# Nanobody substitutions against a DUF6974 domain-containing protein

The starting design was a 114-residue nanobody (VHH) modelled against a DUF6974 domain-containing protein from Alphaproteobacteria. No experiments were involved: all structures and binding effects were computational predictions. Residues are numbered sequentially along each chain, not by an antibody scheme.

Target sequence: MTKLMNVTIQTFKTENEMELSISRWDGVKDQFMPLFRDAGLVRYSTSKVWNREGQFQLLHVFEYRDQEAAEACIPIWQKIETKWKEKIENVTSGYRGVLIDQFNFDHHHH

Starting nanobody: QVQLQESGGGLVQAGGSLRLSCAASGSLSSDATMGWYRQAPGKQREFVAISFEDLKLYAGSVKGRFTISRDNAKNTVYLQMNSLEPEDTAVYYCNVRDRGEDYWGQGTQVTVSA

This is the structural model for those sequences.
């Protein structure tokens, strides 16, 4: 299985716009998750970037089952981003890669 | 509080059409999503369609046959179901999510006979 990863940095002009974006997404995200799950999104996480003083950034990490899943999900994300930019100014920059190694240590902790 | 009232279900022959409606009471924000799910006997509830502003998304099994629309002035979402097939038989549920709250209708039965 050849998993694909996407890492996207979303940058806002102000902390208030970043917090508004988080709150807005929290209010609607569960409506989209079944669609993404069925299309092959395996994992999605969002975190606030903490080591870029003076900047207001979210780090989004996407794990897709395979290339087909990424091709199915990415256009859906692009539609959501378009609607997002209509209300909340932001800039995104991203990297896409093929997963070549992965460890999960959570199941080893007792 | 938001309450949902679904209507438009019924019995229809294969190849036929139905239009489902779901009216939401109360005030919805401009970011509210409205959508449709369905559940056939013995199966899990599955996604059908979602409307978020002018963004419309469909499950692959209904693409090209079903059309979601909404009337924001009436807080109402519609599902136009064309070219119905027996496998579309299910209870159809309206769903609204707004401001972190999740609301479900009671469901309306759609039955498609061969």

The nanobody sat against a helical surface. Its CDR2 residues Ile50, Phe52, Leu55 and Leu57 surrounded target Phe32, within a hydrophobic patch that included Leu35, Ile76 and Trp84, and framework Phe47 also covered that Leu35. Binder Asp31, Glu53 and Asp54 formed salt bridges at a basic edge made by target Arg24 and Lys83. Target Gln31 hydrogen-bonded to binder Thr33, Tyr37 and Asn95, while Arg97 in CDR3 paired with target Asp30.

Each candidate was made from the best design so far, the incumbent, and compared with it. All substitutions were in the binder.

## 1. p.Asp54Glu/p.Leu57Ile

The p.Asp54Glu/p.Leu57Ile variant was predicted to bind less strongly. In CDR2, Asp54 had paired with target Lys83, and Leu57 had rested on target Phe32, Leu35 and Ile76. Glutamate lengthens the acid and isoleucine moves the branch nearer the backbone, so either could have disturbed the fit. The candidate could not be placed reliably, and the effects were inseparable.

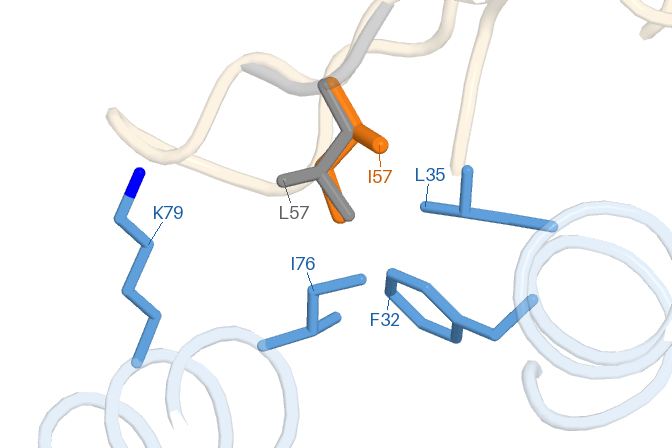
The p.Leu57Ile substitution on the earlier pose, with the old side chain in gray, the new in orange, and target Phe32, Leu35, Ile76 and Lys79 in blue. Throughout, dashed lines are the polar contacts of just the one model drawn; a bond that most other predictions lack is treated as absent in the text.

## 2. p.Arg97Tyr

In the binder, p.Arg97Tyr was expected to lower affinity. Besides pairing with target Asp30, the CDR3 arginine had hydrogen-bonded to the target's Gly27 backbone and lain along Val28 and Gln31. No dependable binding mode emerged with tyrosine, which presumably lacked the charge and flexible reach for this polar site.

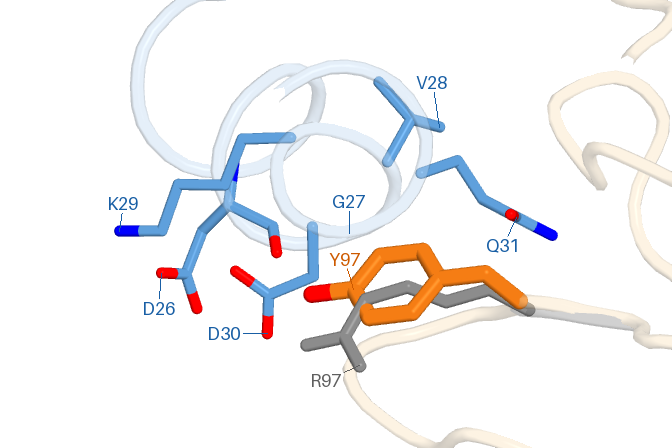
The p.Arg97Tyr substitution on the earlier pose, beside target Gly27, Val28, Asp30 and Gln31.

## 3. p.Asp54Val

Modelled with the target, the p.Asp54Val variant appeared to be a weaker binder. Its position on the target was uncertain. Valine cannot form the salt bridge that Asp54 had made with target Lys83, suggesting that this edge favored an acid over a small hydrophobic group.

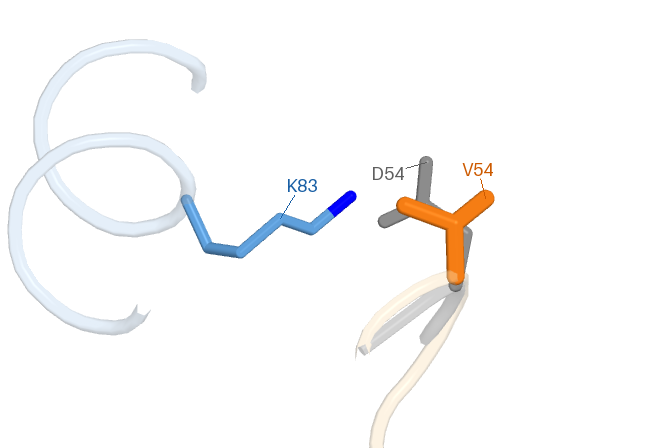
The p.Asp54Val substitution on the earlier pose, beside target Lys83.

## 4. p.Phe52Val

The p.Phe52Val variant probably bound less strongly, according to the prediction. The CDR2 phenylalanine had rested against target Phe32 and Trp84. Valine is also hydrophobic but was plausibly too short to fill that space, and the model settled on no clear arrangement.

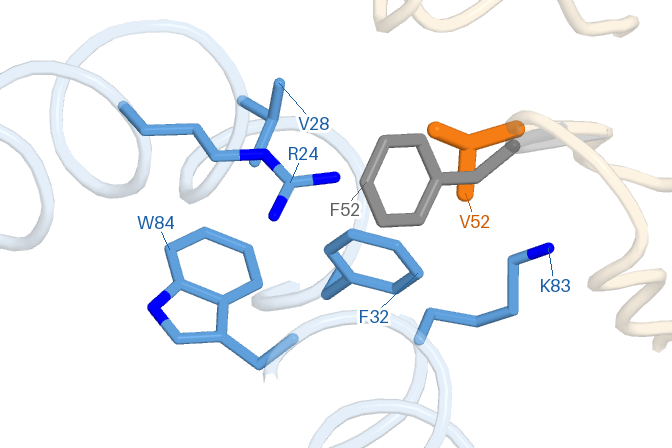
The p.Phe52Val substitution on the earlier pose, near target Val28, Phe32 and Trp84.

## 5. p.Arg97Glu

Introducing p.Arg97Glu was expected to reduce affinity. The complex was too uncertain to assign new contacts. Glutamate cannot donate arginine's hydrogen bond to the target's Gly27 backbone and would bring negative charge near target Asp30, both likely penalties. The starting design remained the incumbent.

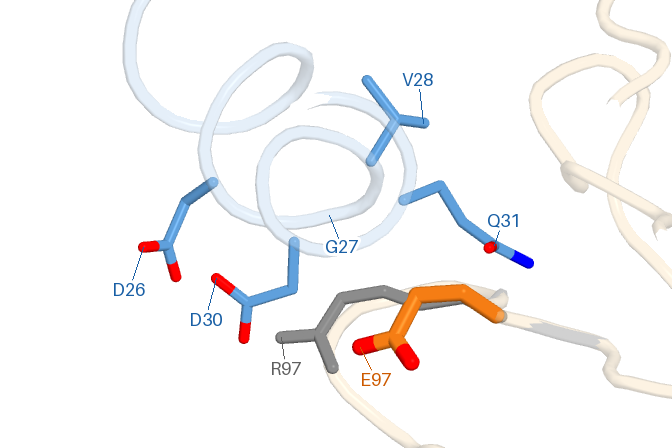
The p.Arg97Glu substitution on the earlier pose, beside target Gly27, Asp30 and Gln31.

## 6. p.Ala59Arg

In the modelled complex, the p.Ala59Arg variant was seemingly a stronger binder. Ala59 in CDR2 had made no persistent contact, whereas arginine reached target Asp38, lying against it and forming a salt bridge. Binder Phe47 also gained target Pro34, and binder Leu55 gained target Ile80. The new charge pair apparently outweighed the loss of salt bridges from binder Asp31 to target Arg24 and from binder Glu53 to target Lys83. This candidate became the incumbent.

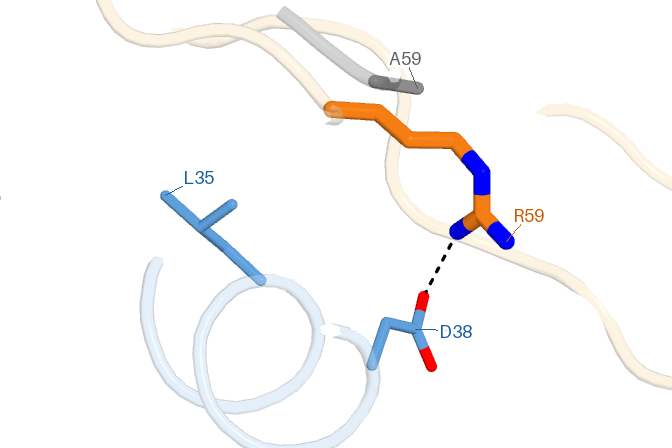
The p.Ala59Arg substitution with target Leu35 and Asp38.

## 7. p.Leu55Phe

The p.Leu55Phe variant was predicted to bind far less strongly. Leu55 in CDR2 had fitted against target Lys79 and Ile80. The larger, rigid ring may have crowded that helix, although no trustworthy pose was available to confirm this.

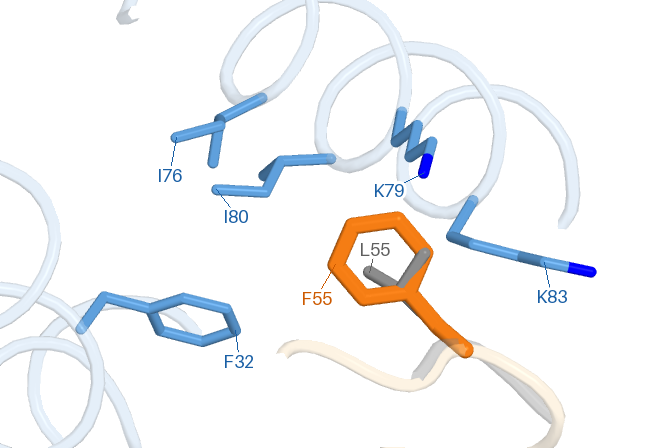
The p.Leu55Phe substitution near target Phe32, Lys79, Ile80 and Lys83.

## 8. p.Phe52Tyr

In the binder, p.Phe52Tyr was expected to raise affinity. Tyrosine kept the ring's contacts with target Val28 and Phe32, lost that with Trp84, and hydrogen-bonded to target Arg24. Elsewhere, binder Glu53 regained its salt bridge to target Lys83, and binder Thr33 and Leu57 met target Val28 and Lys79, respectively. A hydroxyl suits this boundary between hydrophobic and charged surface, but the gain could also have come from the surrounding adjustments. The substitution was carried forward.

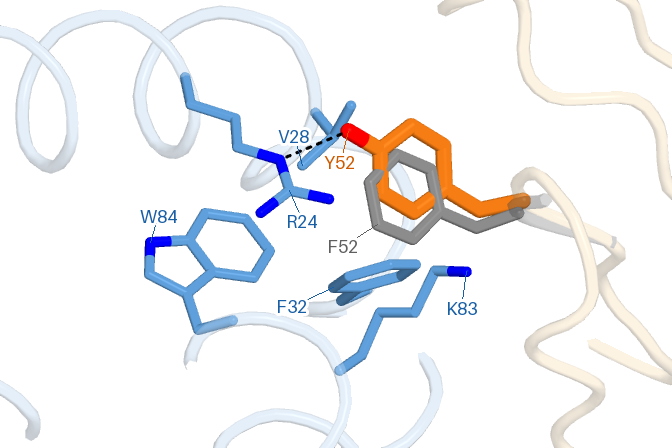
The p.Phe52Tyr substitution with target Arg24, Val28, Phe32 and Trp84.

## 9. p.Asp31Phe

Modelled with the target, the p.Asp31Phe variant appeared to be a much weaker binder. By this stage, binder Asp31 in CDR1 only grazed target Val28, so lost contacts did not explain the result. The candidate had no reliable placement; a bulky ring may have been unwelcome near target Arg24.

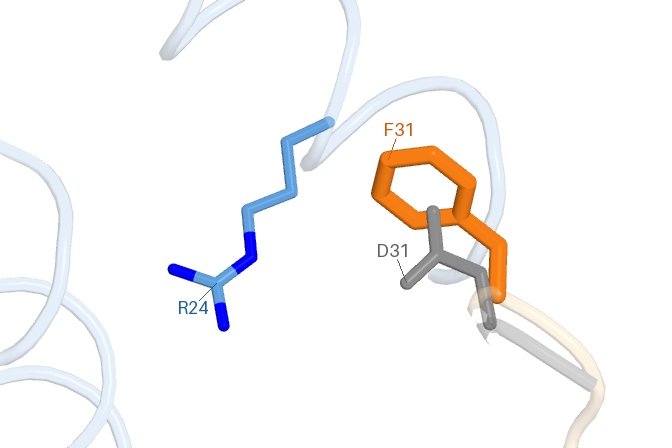
The p.Asp31Phe substitution on the earlier pose, near target Arg24.

## 10. p.Ile50Leu

The p.Ile50Leu variant probably bound far less strongly, as modelled. Leucine touched target Gln31 and Phe32 just as the CDR2 isoleucine had. Binder Thr33 gained a hydrogen bond to target Gln31, while binder Leu57 lost target Lys79 and Ile80. Altered branching may have shifted the loop, but these modest changes did not fully explain so large a decline.

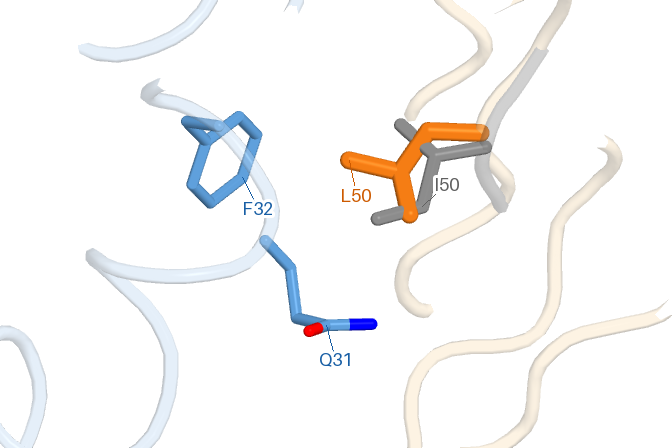
The p.Ile50Leu substitution against target Gln31 and Phe32.

## 11. p.Arg59Ala

The reversion p.Arg59Ala was expected to lower affinity sharply. The salt bridge to target Asp38 disappeared, alanine found no lasting partner, and the nanobody adopted a different pose. Together with the earlier gain at this position, this suggested that Arg59 helped set the binding orientation.

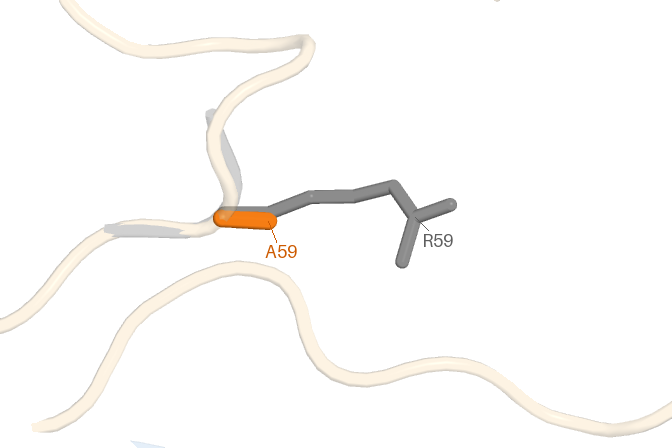
The p.Arg59Ala substitution, with the old binder laid onto the new pose and no target residue close enough to draw.

## 12. p.Lys56Leu

In the modelled complex, the p.Lys56Leu variant was seemingly a stronger binder. Neither side chain at this CDR2 position consistently touched the target. However, binder Arg45 gained a backbone hydrogen bond to target Arg37, and binder Leu55 and Arg59 gained packing against target Phe32 and Asp38, respectively. The benefit was presumably indirect, perhaps through the seating of the loop. This candidate became the incumbent.

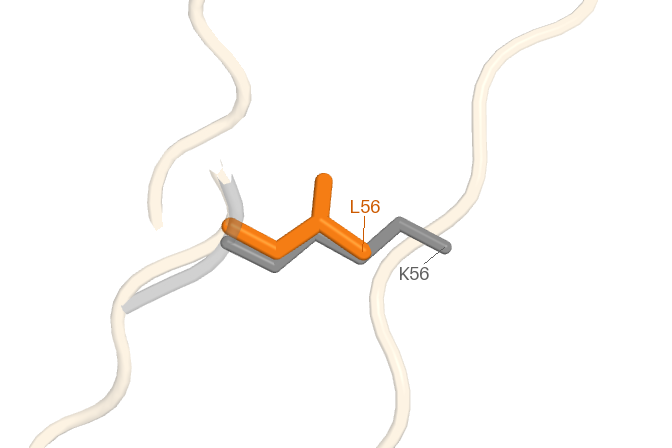
The p.Lys56Leu substitution, with no target residue close enough to draw.

## 13. p.Ser29Ala/p.Ala32Ser

The p.Ser29Ala/p.Ala32Ser variant was predicted to bind more strongly. Neither CDR1 position engaged the target steadily before or after, so contacts offered no explanation. The effect could not be assigned to either substitution, and both were carried forward.

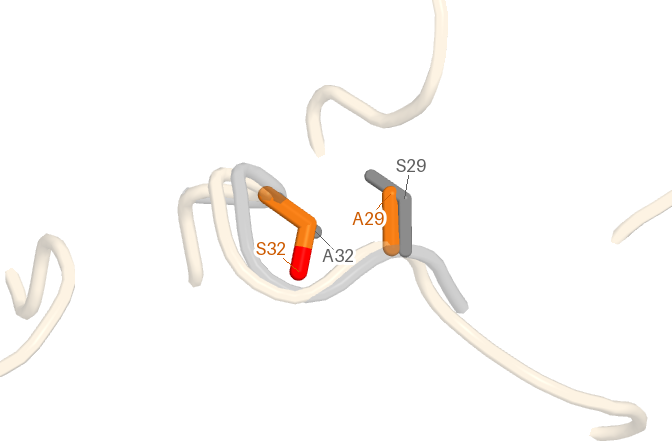
The p.Ser29Ala/p.Ala32Ser substitutions, with no target residue close enough to draw.

## 14. p.Arg97Glu

Applied to the updated incumbent, p.Arg97Glu was expected to reduce affinity greatly. Arg97 now hydrogen-bonded to target Gln31 and the Gly27 backbone, without the Asp30 salt bridge. Glutamate again gave no dependable complex, suggesting that arginine's hydrogen-bond donors and reach mattered beyond any single charge pair.

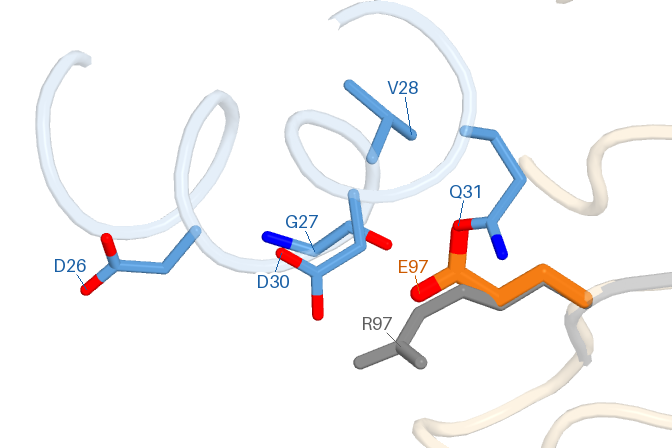
The p.Arg97Glu substitution on the earlier pose, near target Gly27, Val28, Asp30 and Gln31.

## 15. p.Leu57Tyr

Modelled with the target, the p.Leu57Tyr variant appeared to be a much weaker binder. Leu57 had nestled among target Leu35, Ile76, Lys79 and Ile80. Tyrosine left the pose unresolved, plausibly because a long, polar-tipped ring could not match a mostly aliphatic site that suited leucine's shape.

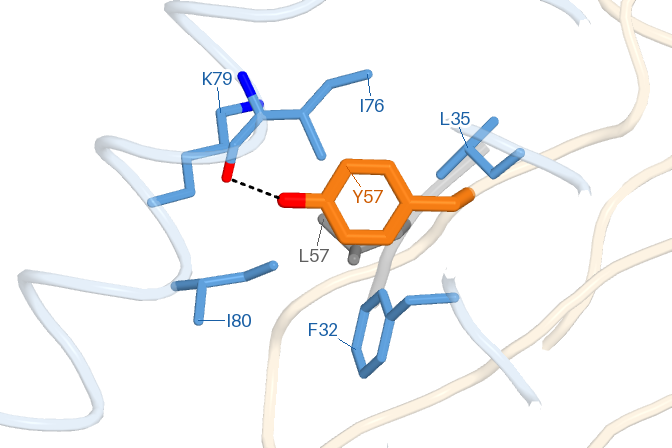
The p.Leu57Tyr substitution among target Leu35, Ile76, Lys79 and Ile80.

## 16. p.Tyr52Leu

The p.Tyr52Leu variant was predicted to bind about as strongly as the incumbent. Leucine preserved packing on target Phe32 and Trp84, which tyrosine also reached in this background. It lost target Val28 and the hydrogen bond to target Arg24, and binder Glu53 lost its salt bridge to that arginine. Sufficient hydrophobic reach therefore seemed more important than a ring or hydroxyl. The incumbent kept Tyr52.

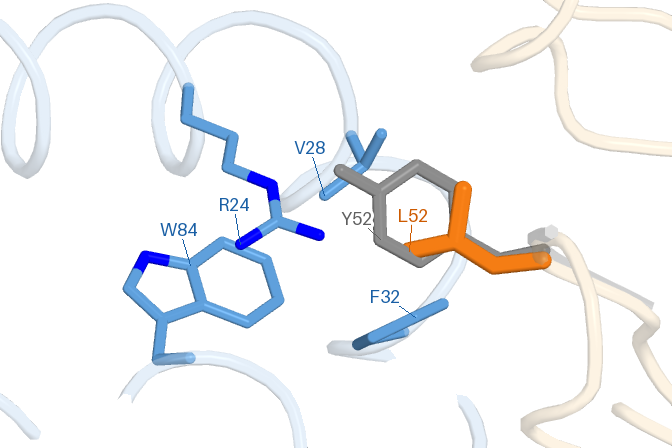
The p.Tyr52Leu substitution with target Arg24, Val28, Phe32 and Trp84.

## 17. p.Ile50Pro

In the binder, p.Ile50Pro was expected to lower affinity substantially. Ile50 had lain against target Gln31 and Phe32, and its replacement yielded no credible pose. Proline offers less packing surface and may have distorted the strand entering CDR2. As with leucine, the result suggested a need for isoleucine's particular shape.

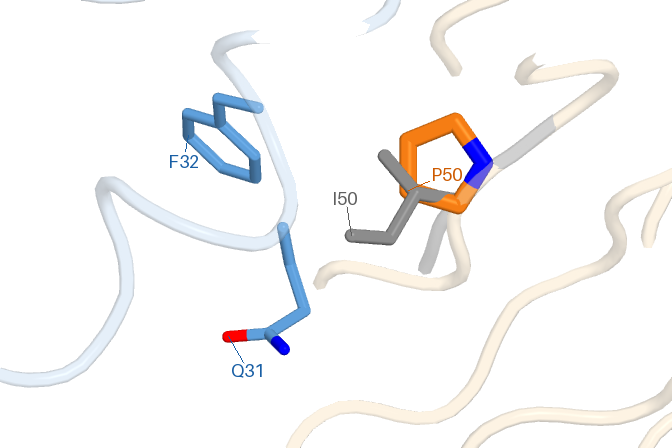
The p.Ile50Pro substitution on the earlier pose, beside target Gln31 and Phe32.

## 18. p.Ala29Phe/p.Tyr52Phe

In the modelled complex, the p.Ala29Phe/p.Tyr52Phe variant was seemingly a far weaker binder. Binder position 29 still had no stable partner. Phe52 lost the hydrogen bond to target Arg24 but kept target Val28, Phe32 and Trp84 and added Lys83. Binder Leu55 and Leu57 lost target Lys83 and Ile80, respectively, while new contacts formed with target Asp30, Gln31 and Phe32. Since Leu52 had been tolerated, the missing hydrogen bond alone seemed an insufficient explanation. Added bulk in CDR1 may have contributed, but neither substitution was isolated in this background.

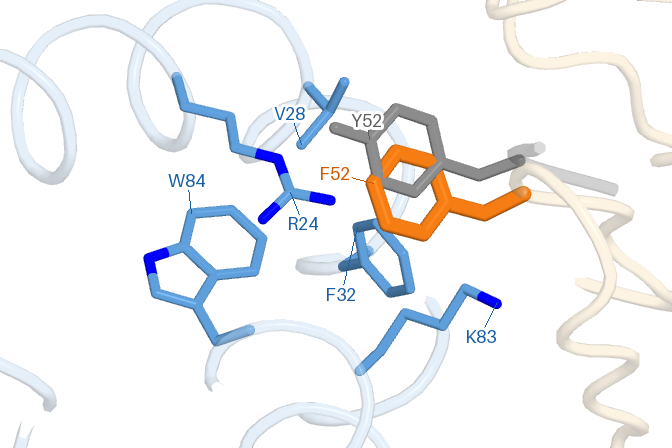
The p.Tyr52Phe substitution with target Arg24, Val28, Phe32, Lys83 and Trp84.

## Final design and target preferences

The best design was candidate 13, which carried p.Ser29Ala/p.Ala32Ser/p.Phe52Tyr/p.Lys56Leu/p.Ala59Arg. It was predicted to bind far more strongly than the starting design, and its interface was modelled with confidence.

Final nanobody: QVQLQESGGGLVQAGGSLRLSCAASGSLASDSTMGWYRQAPGKQREFVAISYEDLLLYRGSVKGRFTISRDNAKNTVYLQMNSLEPEDTAVYYCNVRDRGEDYWGQGTQVTVSA

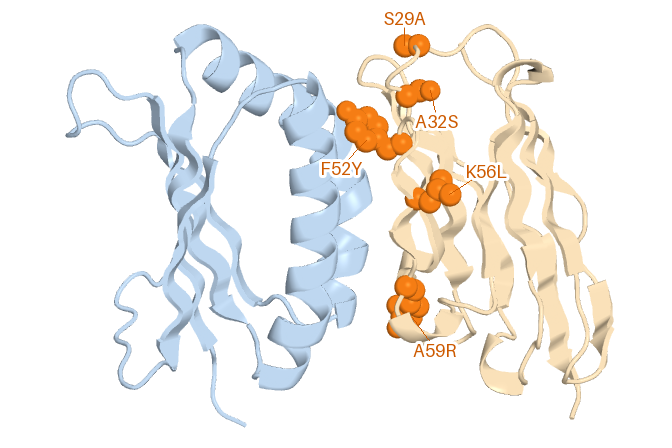
The whole final complex, with the target in pale blue, the binder in pale orange, and side chains that differ from the start as orange spheres.

The predictions favored a closely fitted hydrophobic center. Binder Ile50 covered target Gln31 and Phe32, while binder Leu55 and Leu57 met the helix bearing Ile76, Lys79 and Ile80. Binder position 52 needed enough hydrophobic bulk to reach target Phe32, with tyrosine and leucine performing comparably. Framework Tyr37 and Phe47 extended the interface over target Pro34, although neither was varied.

Around this center, the predictions favored complementary polar groups: Arg59 for target Asp38, Arg97 for target Gln31 and the Gly27 backbone, and acids at binder positions 53 and 54 facing target Arg24, Lys83 and Lys87. Of those acids, only Asp54 was varied. Leu56 and the Ala29/Ser32 pair in the binder were also favored, despite lacking steady target contacts.

The predictions argued against aromatic rings at binder positions 31, 55 and 57, leucine or proline at 50, valine at 52 or 54, and giving up the arginine at either 59 or 97.